Client: The target is a bacterial TfoX N-terminal domain-containing protein.

Target sequence: MAEPYLERLVTMVGGARPKTSRGVRLQCRHFFSGAALYANGTICASLTPVGFAVKLSQESRAALLRDGRGKPLRYFEGGPIKKEYVLLSAAVLAEPAAVRAFLRESIRYATSGRQTRPTRR

Starting minibinder: NFEEDVKKLKKELKELFKKHKKEGMPKSEFDAEFAKRMKSFFKKHGMTRKQRIGMIMWIVHEDPALQKYLIKNGFDFEEVIQ

Predicted structure:
């Protein structure tokens, strides 16, 4: 049976921005039992059985953790944390405008060059 | 301990992928070694099927080239998550 996560993520992304982000290519793809959003080939969000997670700056993630709107992303209890991501609360997920805002912020973060870059040389 | 073993596993799997893609390790050897290390890790830590799936998701989340490769080349995920 097909999992609904890809269709749901496509809908959420469509609501976050008109058909085209300025100069940014958005792609939603299957990600095991869920779906992930790629912005110019860089993953920036996922919707999976553990919830809706977005890649954000450290400052944005810290604020969300402090006010209870987010948790660290783990794929199971006791598992390793996925750095740079925050798992957004069900309350955030229930507000389409909030979902759109976090998706836009994540896309900007993933495409701005402010995320951690691999060290070369 | 678990955290140290997680770091070690990730490093070993990345090295295997590099050997396959850049240093000529055959696909059959890569698949067998990749599965062997995953199964050994899962057995050592007594992981459930759900936890095994979560570990795989964690490993490939920051390595889209590895994820794409495993899916396109028909890697037998069921063999390692059973």
């Amino acid at each position: 049976m097909a999992e609904p996560y890809l269709e749901r993520l496509v809908t959420m992304v469509g609501g976050a921005r008109p058909k085209t982000s300025r100069g940014v290519r958005l792609q939603c793809r299957h990600f095991f039992s869920g779906a992930a959003l790629y912005a110019n080939g860089t993953i920036c969000a996922s919707l999976t059985p553990v919830g809706f997670a977005v890649k954000l700056s450290q400052e944005s993630r810290a604020a969300l953790l402090r006010d209870g709107r987010g948790k660290p992303l783990r794929y199971f209890e006791g598992g390793p944390i996925k750095k740079e991501y925050v798992l957004l609360s069900a309350a955030v997920l229930a507000e389409p405008a909030a979902v759109r805002a976090f998706l836009r912020e994540s896309i900007r973060y993933a495409t701005s060059g402010r995320q951690t870059r691999p060290t070369r040389r | 301990n678990f955290e140290e073993d997680v770091k070690k596993l990730k490093k070993e799997l990345k090295e295997l992928f590099k050997k396959h893609k850049k240093e000529g390790m055959p696909k059959s050897e890569f698949d067998a070694e990749f599965a062997k290390r995953m199964k050994s890790f899962f057995k050592k830590h007594g992981m459930t099927r759900k936890q095994r799936i979560g570990m795989i998701m964690w490993i490939v989340h920051e390595d889209p080239a590895l994820q794409k490769y495993l899916i396109k080349n028909g890697f037998d995920f069921e063999e390692v998550i059973q």

Consultant: The structures and binding changes discussed here all come from a model's assessment of predicted interfaces, not from measurements.

Client: The first candidate is M57->K. In binder helix 3, M57 rests against target F31, F32, T48 and Y75. How does lysine fare?

Consultant: It is predicted to impair binding severely. No reliable bound arrangement emerges, probably because burying a positive charge in this largely aromatic patch is costly.

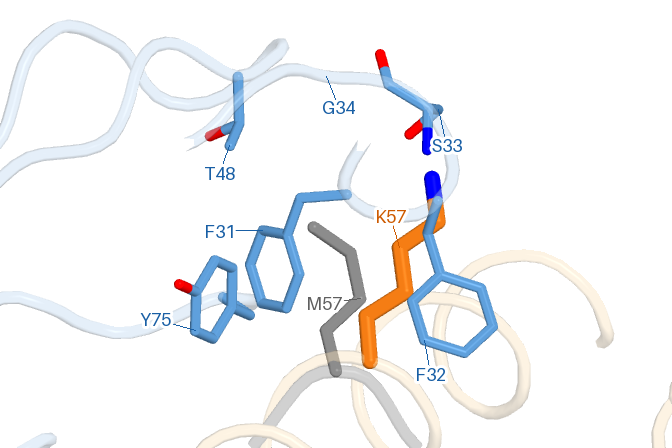
M57->K is overlaid on the earlier pose near target F31, F32 and Y75, with the old side chain gray, the new one orange and target residues blue. Each close-up shows one of several predicted models, with close polar atoms joined by dashes; the text follows the consensus of the predictions, so the two can differ.

Client: What about F2->D + M47->V + W58->F + V60->I? Binder F2 touches target P80, loop residue M47 touches F76, and V60 touches F31. W58 lies against target P80 and K82, hydrogen-bonding to the I81 backbone and, through its own backbone, to K82.

Consultant: This ranks far worse, and its placement is uncertain. Aspartate removes a nonpolar contact and phenylalanine lacks tryptophan's hydrogen-bond donor, but no swap can be singled out.

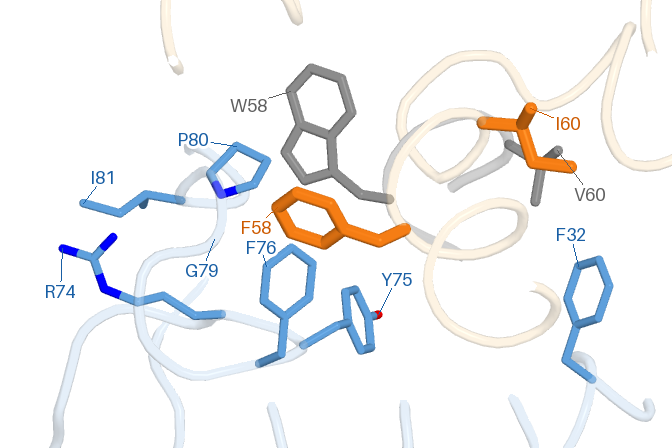
W58->F + V60->I is overlaid on the earlier pose near target F32, Y75, P80 and I81.

Client: And W58->L + F77->Y? W58 has those same contacts, while F77, in binder helix 5, meets target F32.

Consultant: The pair is expected to hurt badly, leaving no dependable docking. Leucine gives up both a broad ring and a hydrogen-bond donor, a plausible cause, though the tyrosine could contribute.

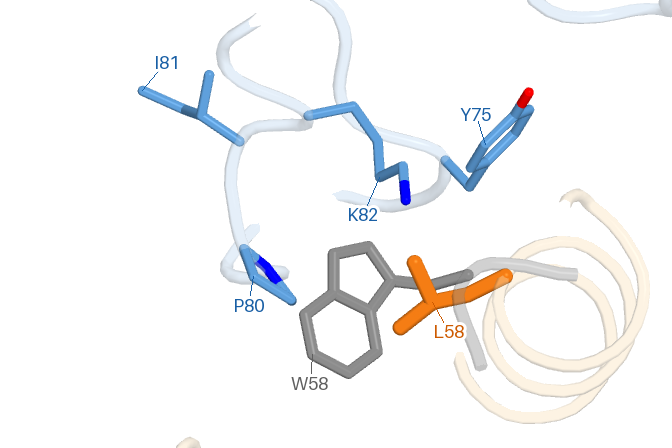
W58->L is shown with target Y75, P80, I81 and K82.

Client: Next is G54->V + I56->L, both in helix 3. G54 only grazes target Y75 and F76, and I56 leans on target F32.

Consultant: Much weaker binding is predicted. The model cannot settle on a complex. Valine may crowd a spot where glycine lets the helix approach closely, but the leucine's effect is not separated.

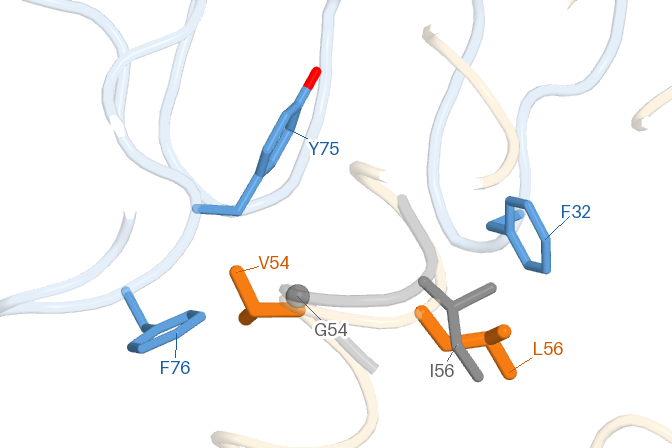
G54->V + I56->L is overlaid on the earlier pose beside target F32, Y75 and F76.

Client: What does G54->E do alone, at that same light contact with target Y75 and F76?

Consultant: It ranks far below the starting design, again without a trustworthy pose. Since candidates with a nonpolar and a charged replacement both suffer, lack of room is a reasonable inference.

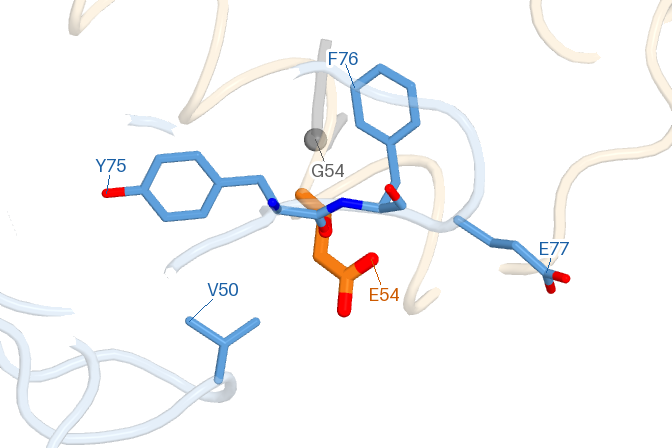
G54->E is shown with target V50, Y75, F76 and E77.

Client: How about Q51->I? This helix 3 glutamine sits against target F76.

Consultant: The swap is predicted to impair binding greatly, and no convincing complex forms. A nonpolar residue might seem suited to a phenylalanine neighbor, but glutamine's flexibility or polar tip may matter more.

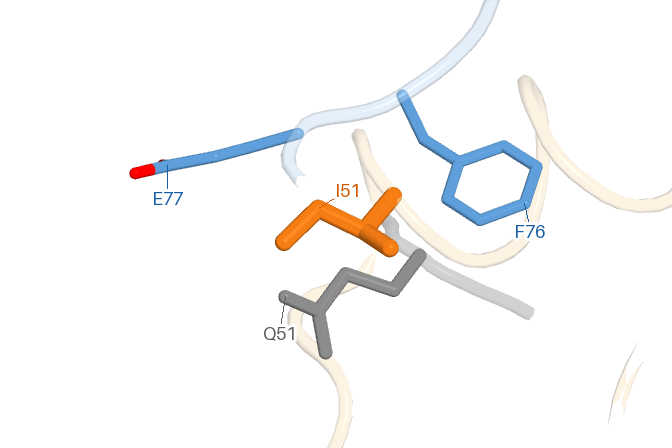
Q51->I is shown beside target F76 and E77.

Client: Then E62->Y. At the end of helix 3, E62 lies against target K82 and forms a salt bridge with it.

Consultant: That is expected to hurt. Tyrosine still touches target K82, but the salt bridge is gone, suggesting that contact alone cannot replace the charge pairing.

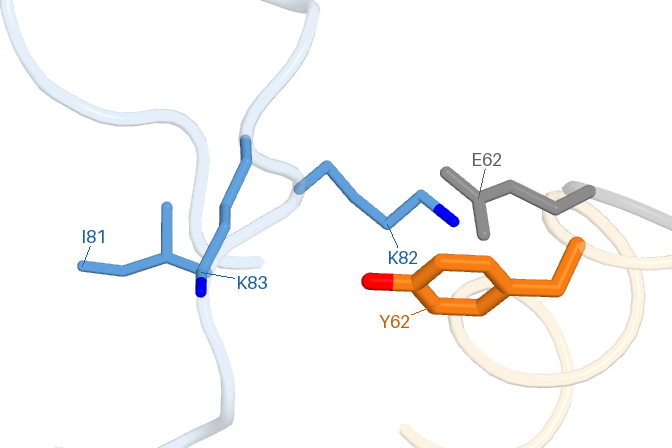
E62->Y is shown with target I81, K82 and K83.

Client: What happens with I56->A, which shrinks a side chain touching target F32?

Consultant: Predicted binding is about the same, so the starting design remains the running best. Alanine still reaches target F32, although binder M57 loses target T48 and W58 loses its backbone hydrogen bond to target K82. Bulk at 56 seems dispensable.

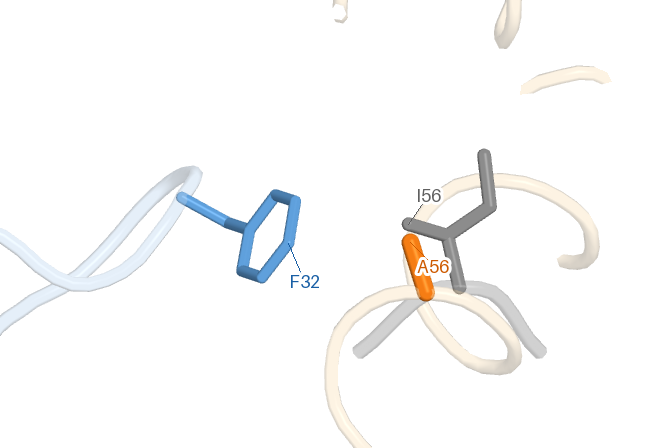
I56->A is shown next to target F32.

Client: Consider Q51->I + W58->Y + E62->K + F77->I. The original residues contact target F76, the P80 to K82 stretch, K82 and F32, respectively.

Consultant: Together they rank far worse, with no credible binding geometry. Q51->I is damaging by itself, and E62->K would put a positive charge beside target K82. That leaves little to infer about the other swaps.

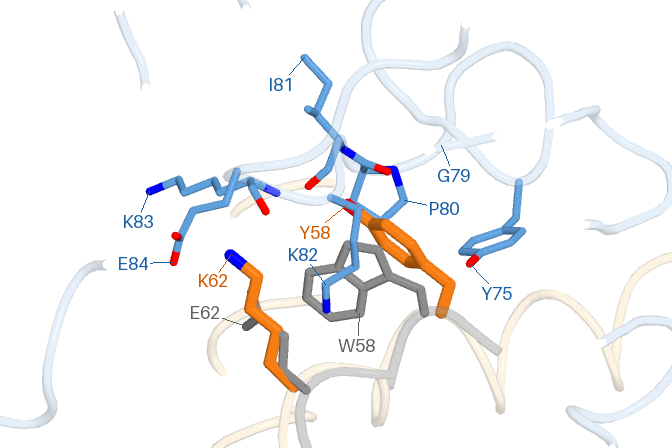
W58->Y + E62->K is overlaid on the earlier pose near target Y75, P80, I81 and K82.

Client: And F2->M, where the helix 1 phenylalanine touches target P80?

Consultant: The ranking hardly moves. Methionine contacts target F76 instead, and binder E62 no longer nestles against target K82. A flexible nonpolar side chain appears to serve about as well as the ring.

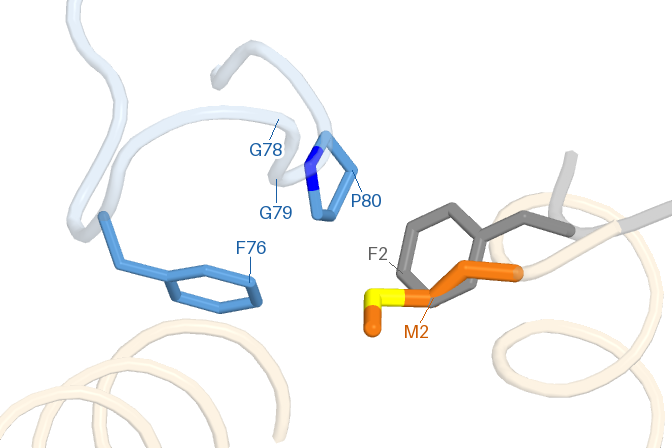
F2->M is shown with target F76, G78, G79 and P80.

Client: What of Q51->Y + E62->W, replacing the contact with target F76 and the salt bridge to target K82?

Consultant: This candidate is predicted to bind far more weakly. Its position on the target is unresolved. Tryptophan cannot keep the salt bridge and tyrosine may fit poorly at 51, but their shares are unknown.

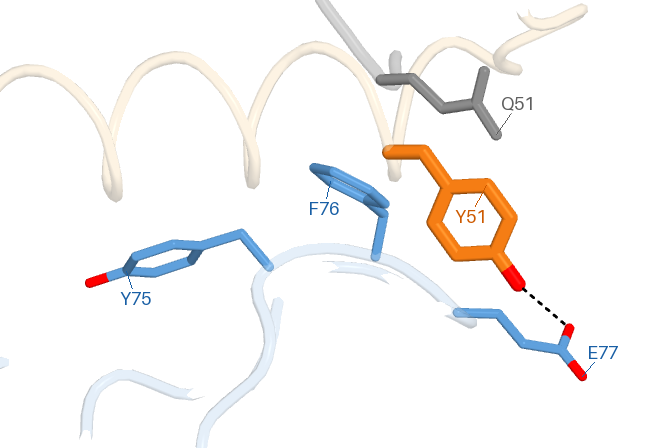
Q51->Y is shown with target Y75, F76 and E77.

Client: Now I56->T + F77->Y. Both original residues touch target F32.

Consultant: They are expected to make little difference. Both replacements keep that contact, while binder W58 gains target Y75 and M57 loses target T48. Hydroxyl groups seem tolerated here, which points to the leucine as the likelier problem in W58->L + F77->Y.

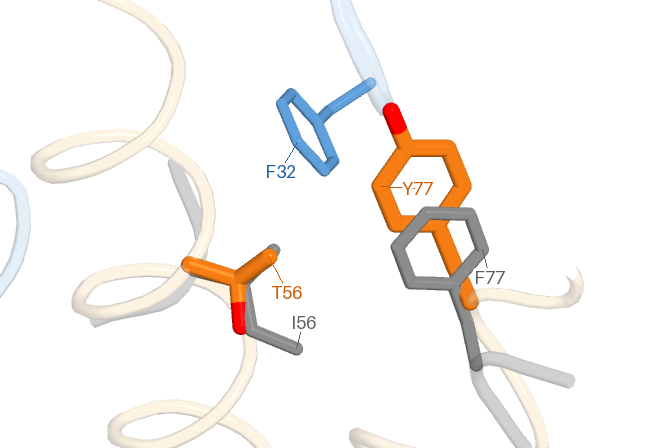
I56->T + F77->Y is shown around target F32.

Client: How does I71->E fare? I71, in binder helix 4, has no consistent contact with the target.

Consultant: It is predicted to improve binding and becomes the running best. The glutamate forms a salt bridge with target R29, so the gain probably comes from giving that arginine an oppositely charged partner.

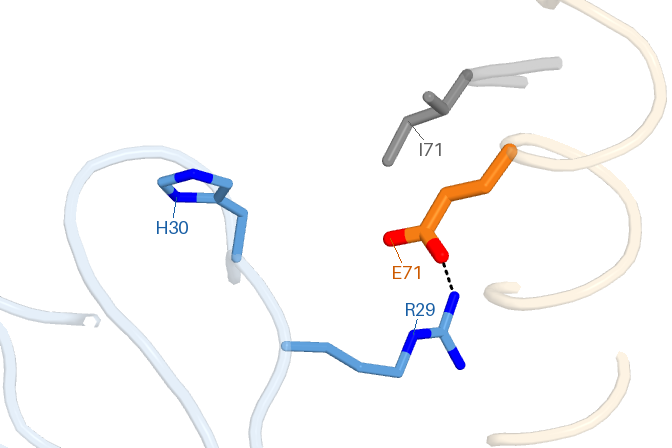
I71->E is shown with target R29 and H30.

Client: With E71 carried forward, what about M55->F? In helix 3, M55 touches target F76 and P80.

Consultant: It ranks worse than the running best. Phenylalanine keeps target F76 but loses P80. In these surroundings, the rigid ring may be less able than methionine to reach both.

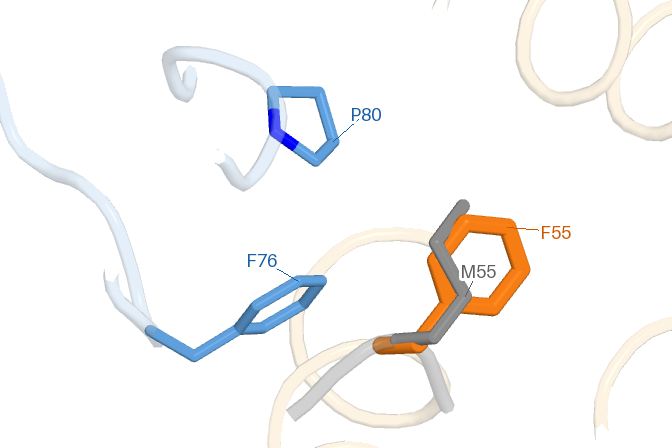
M55->F is shown with target F76 and P80.

Client: Next, K36->D + V60->E. K36, in helix 2, makes no lasting target contact, and V60 now sits against target F32.

Consultant: The pair is expected to help, and both swaps join the running best. E60 lies along target F31 and F32 and hydrogen-bonds to the F32 backbone, while D36 stays out of contact. Binder Q67 gains a hydrogen bond to the target H30 backbone and P64 meets target I43. Binder M57 trades target F32 for S33, and W58 lets go of target K82. E60's hydrogen bond is a plausible reason, though neither swap is assessed alone.

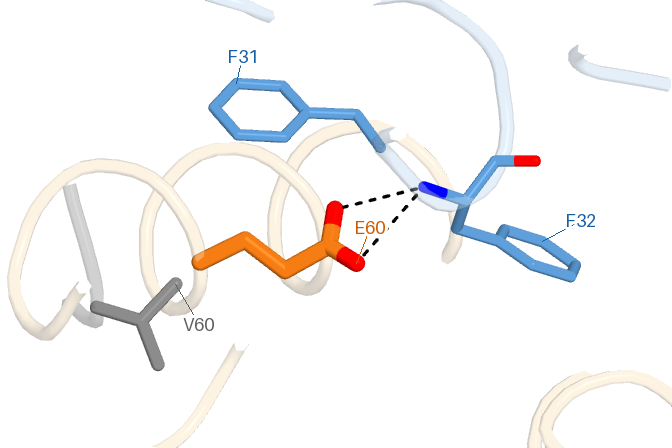
V60->E is shown with target F31 and F32.

Client: And Q67->I? In helix 4, Q67 touches target F31 and hydrogen-bonds to Y38 and the H30 backbone.

Consultant: Predicted binding is essentially unchanged, so Q67 stays. Isoleucine merely brushes target F32, while binder M57 loses target F31 and K68 loses target R29. The contacts do not explain why these losses cost so little.

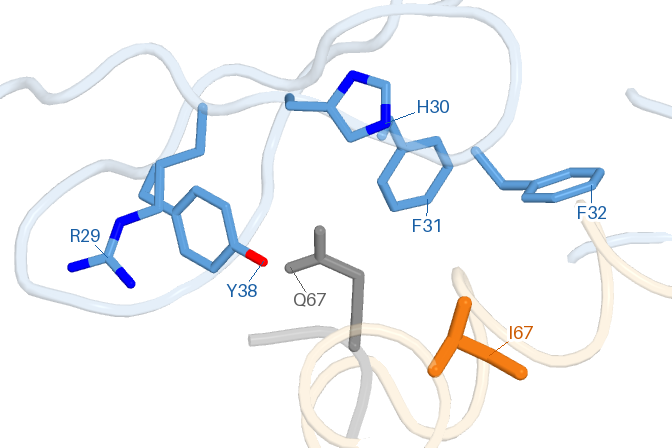
Q67->I is shown with target R29, H30, F31, F32 and Y38.

Client: What about M55->F + M57->G + W58->Y + D63->N? M55 touches target F76 and P80; M57 touches target F31, S33, T48, P49 and Y75; and W58 touches target P80. D63, in a binder loop, has no regular target partner.

Consultant: This is predicted to bind much more tightly, and the whole set enters the running best. F55 contacts target F76, Y58 spans target Y75, F76 and P80, G57 skims target S33 and Y75, and N63 remains out of contact. In helix 1, binder F2 gains target G78, while E3 meets target G79 and forms a salt bridge with R74. Binder I53 loses target F32, H61 loses target F31, and Q67 loses its bond to target Y38.

Removing the side chain at 57 may let the binder settle differently, with the aromatic rings fitting together. No swap can take the credit, and M55->F hurts the prediction on its own in the earlier design. The trouble with M57->K now looks more like the cost of lysine than the loss of methionine.

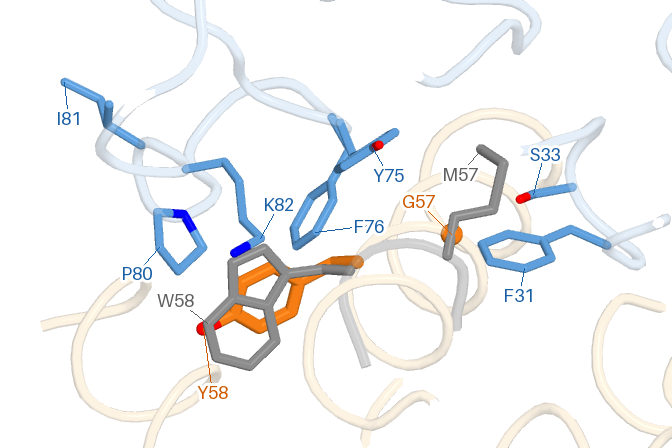
M57->G + W58->Y is shown with target F31, S33, Y75, F76 and P80.

Client: How about F2->L, now that F2 lies against target F76 and G78?

Consultant: It ranks about level with the running best and is not kept. Leucine retains only target G78. Binder E3 loses its salt bridge to target R74, and Q51 its hydrogen bond to the target E77 backbone, so these may be optional.

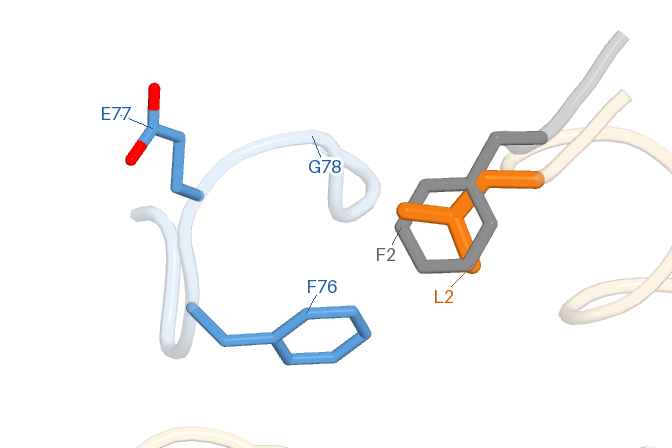
F2->L is shown with target F76, E77 and G78.

Client: Which design is best overall?

Consultant: The one carrying K36->D + M55->F + M57->G + W58->Y + V60->E + D63->N + I71->E. It ranks far better than the start, with a confidently predicted interface.

Final sequence: NFEEDVKKLKKELKELFKKHKKEGMPKSEFDAEFADRMKSFFKKHGMTRKQRIGFIGYIEHENPALQKYLEKNGFDFEEVIQ

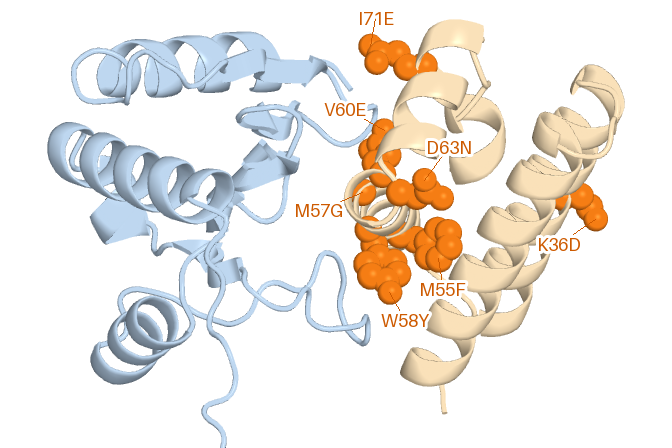
The final complex shows the target in pale blue, the binder in pale orange and the side chains that differ from the start as orange spheres.

Client: So what does this target want from a binder?

Consultant: The predictions favor a closely fitting helix 3 between the target's F31 to S33 loop and its Y75 to K82 stretch. Binder G54 seems to need to stay tiny, and Q51 suits target F76 and the E77 backbone. F55, G57 and Y58 are favored as a set, alongside N63, with the rings against target F76 and Y58 also covering Y75 and P80. Binder H61 hydrogen-bonds to target Y75 and Y85, though no swap probes its importance.

Acidic side chains are favored where they have partners: binder E71 with target R29, E62 with target K82, and probably E60 with target S33 and the F32 backbone. Binder positions 2, 56, 67 and 77 tolerate some variation, with 56 and 77 contacting target F32.

The predictions argue against lysine at binder position 57, larger residues at 54, isoleucine at 51, giving up the acid at 62, and phenylalanine at 55 without its accompanying swaps. Leucine at 58 is also suspect.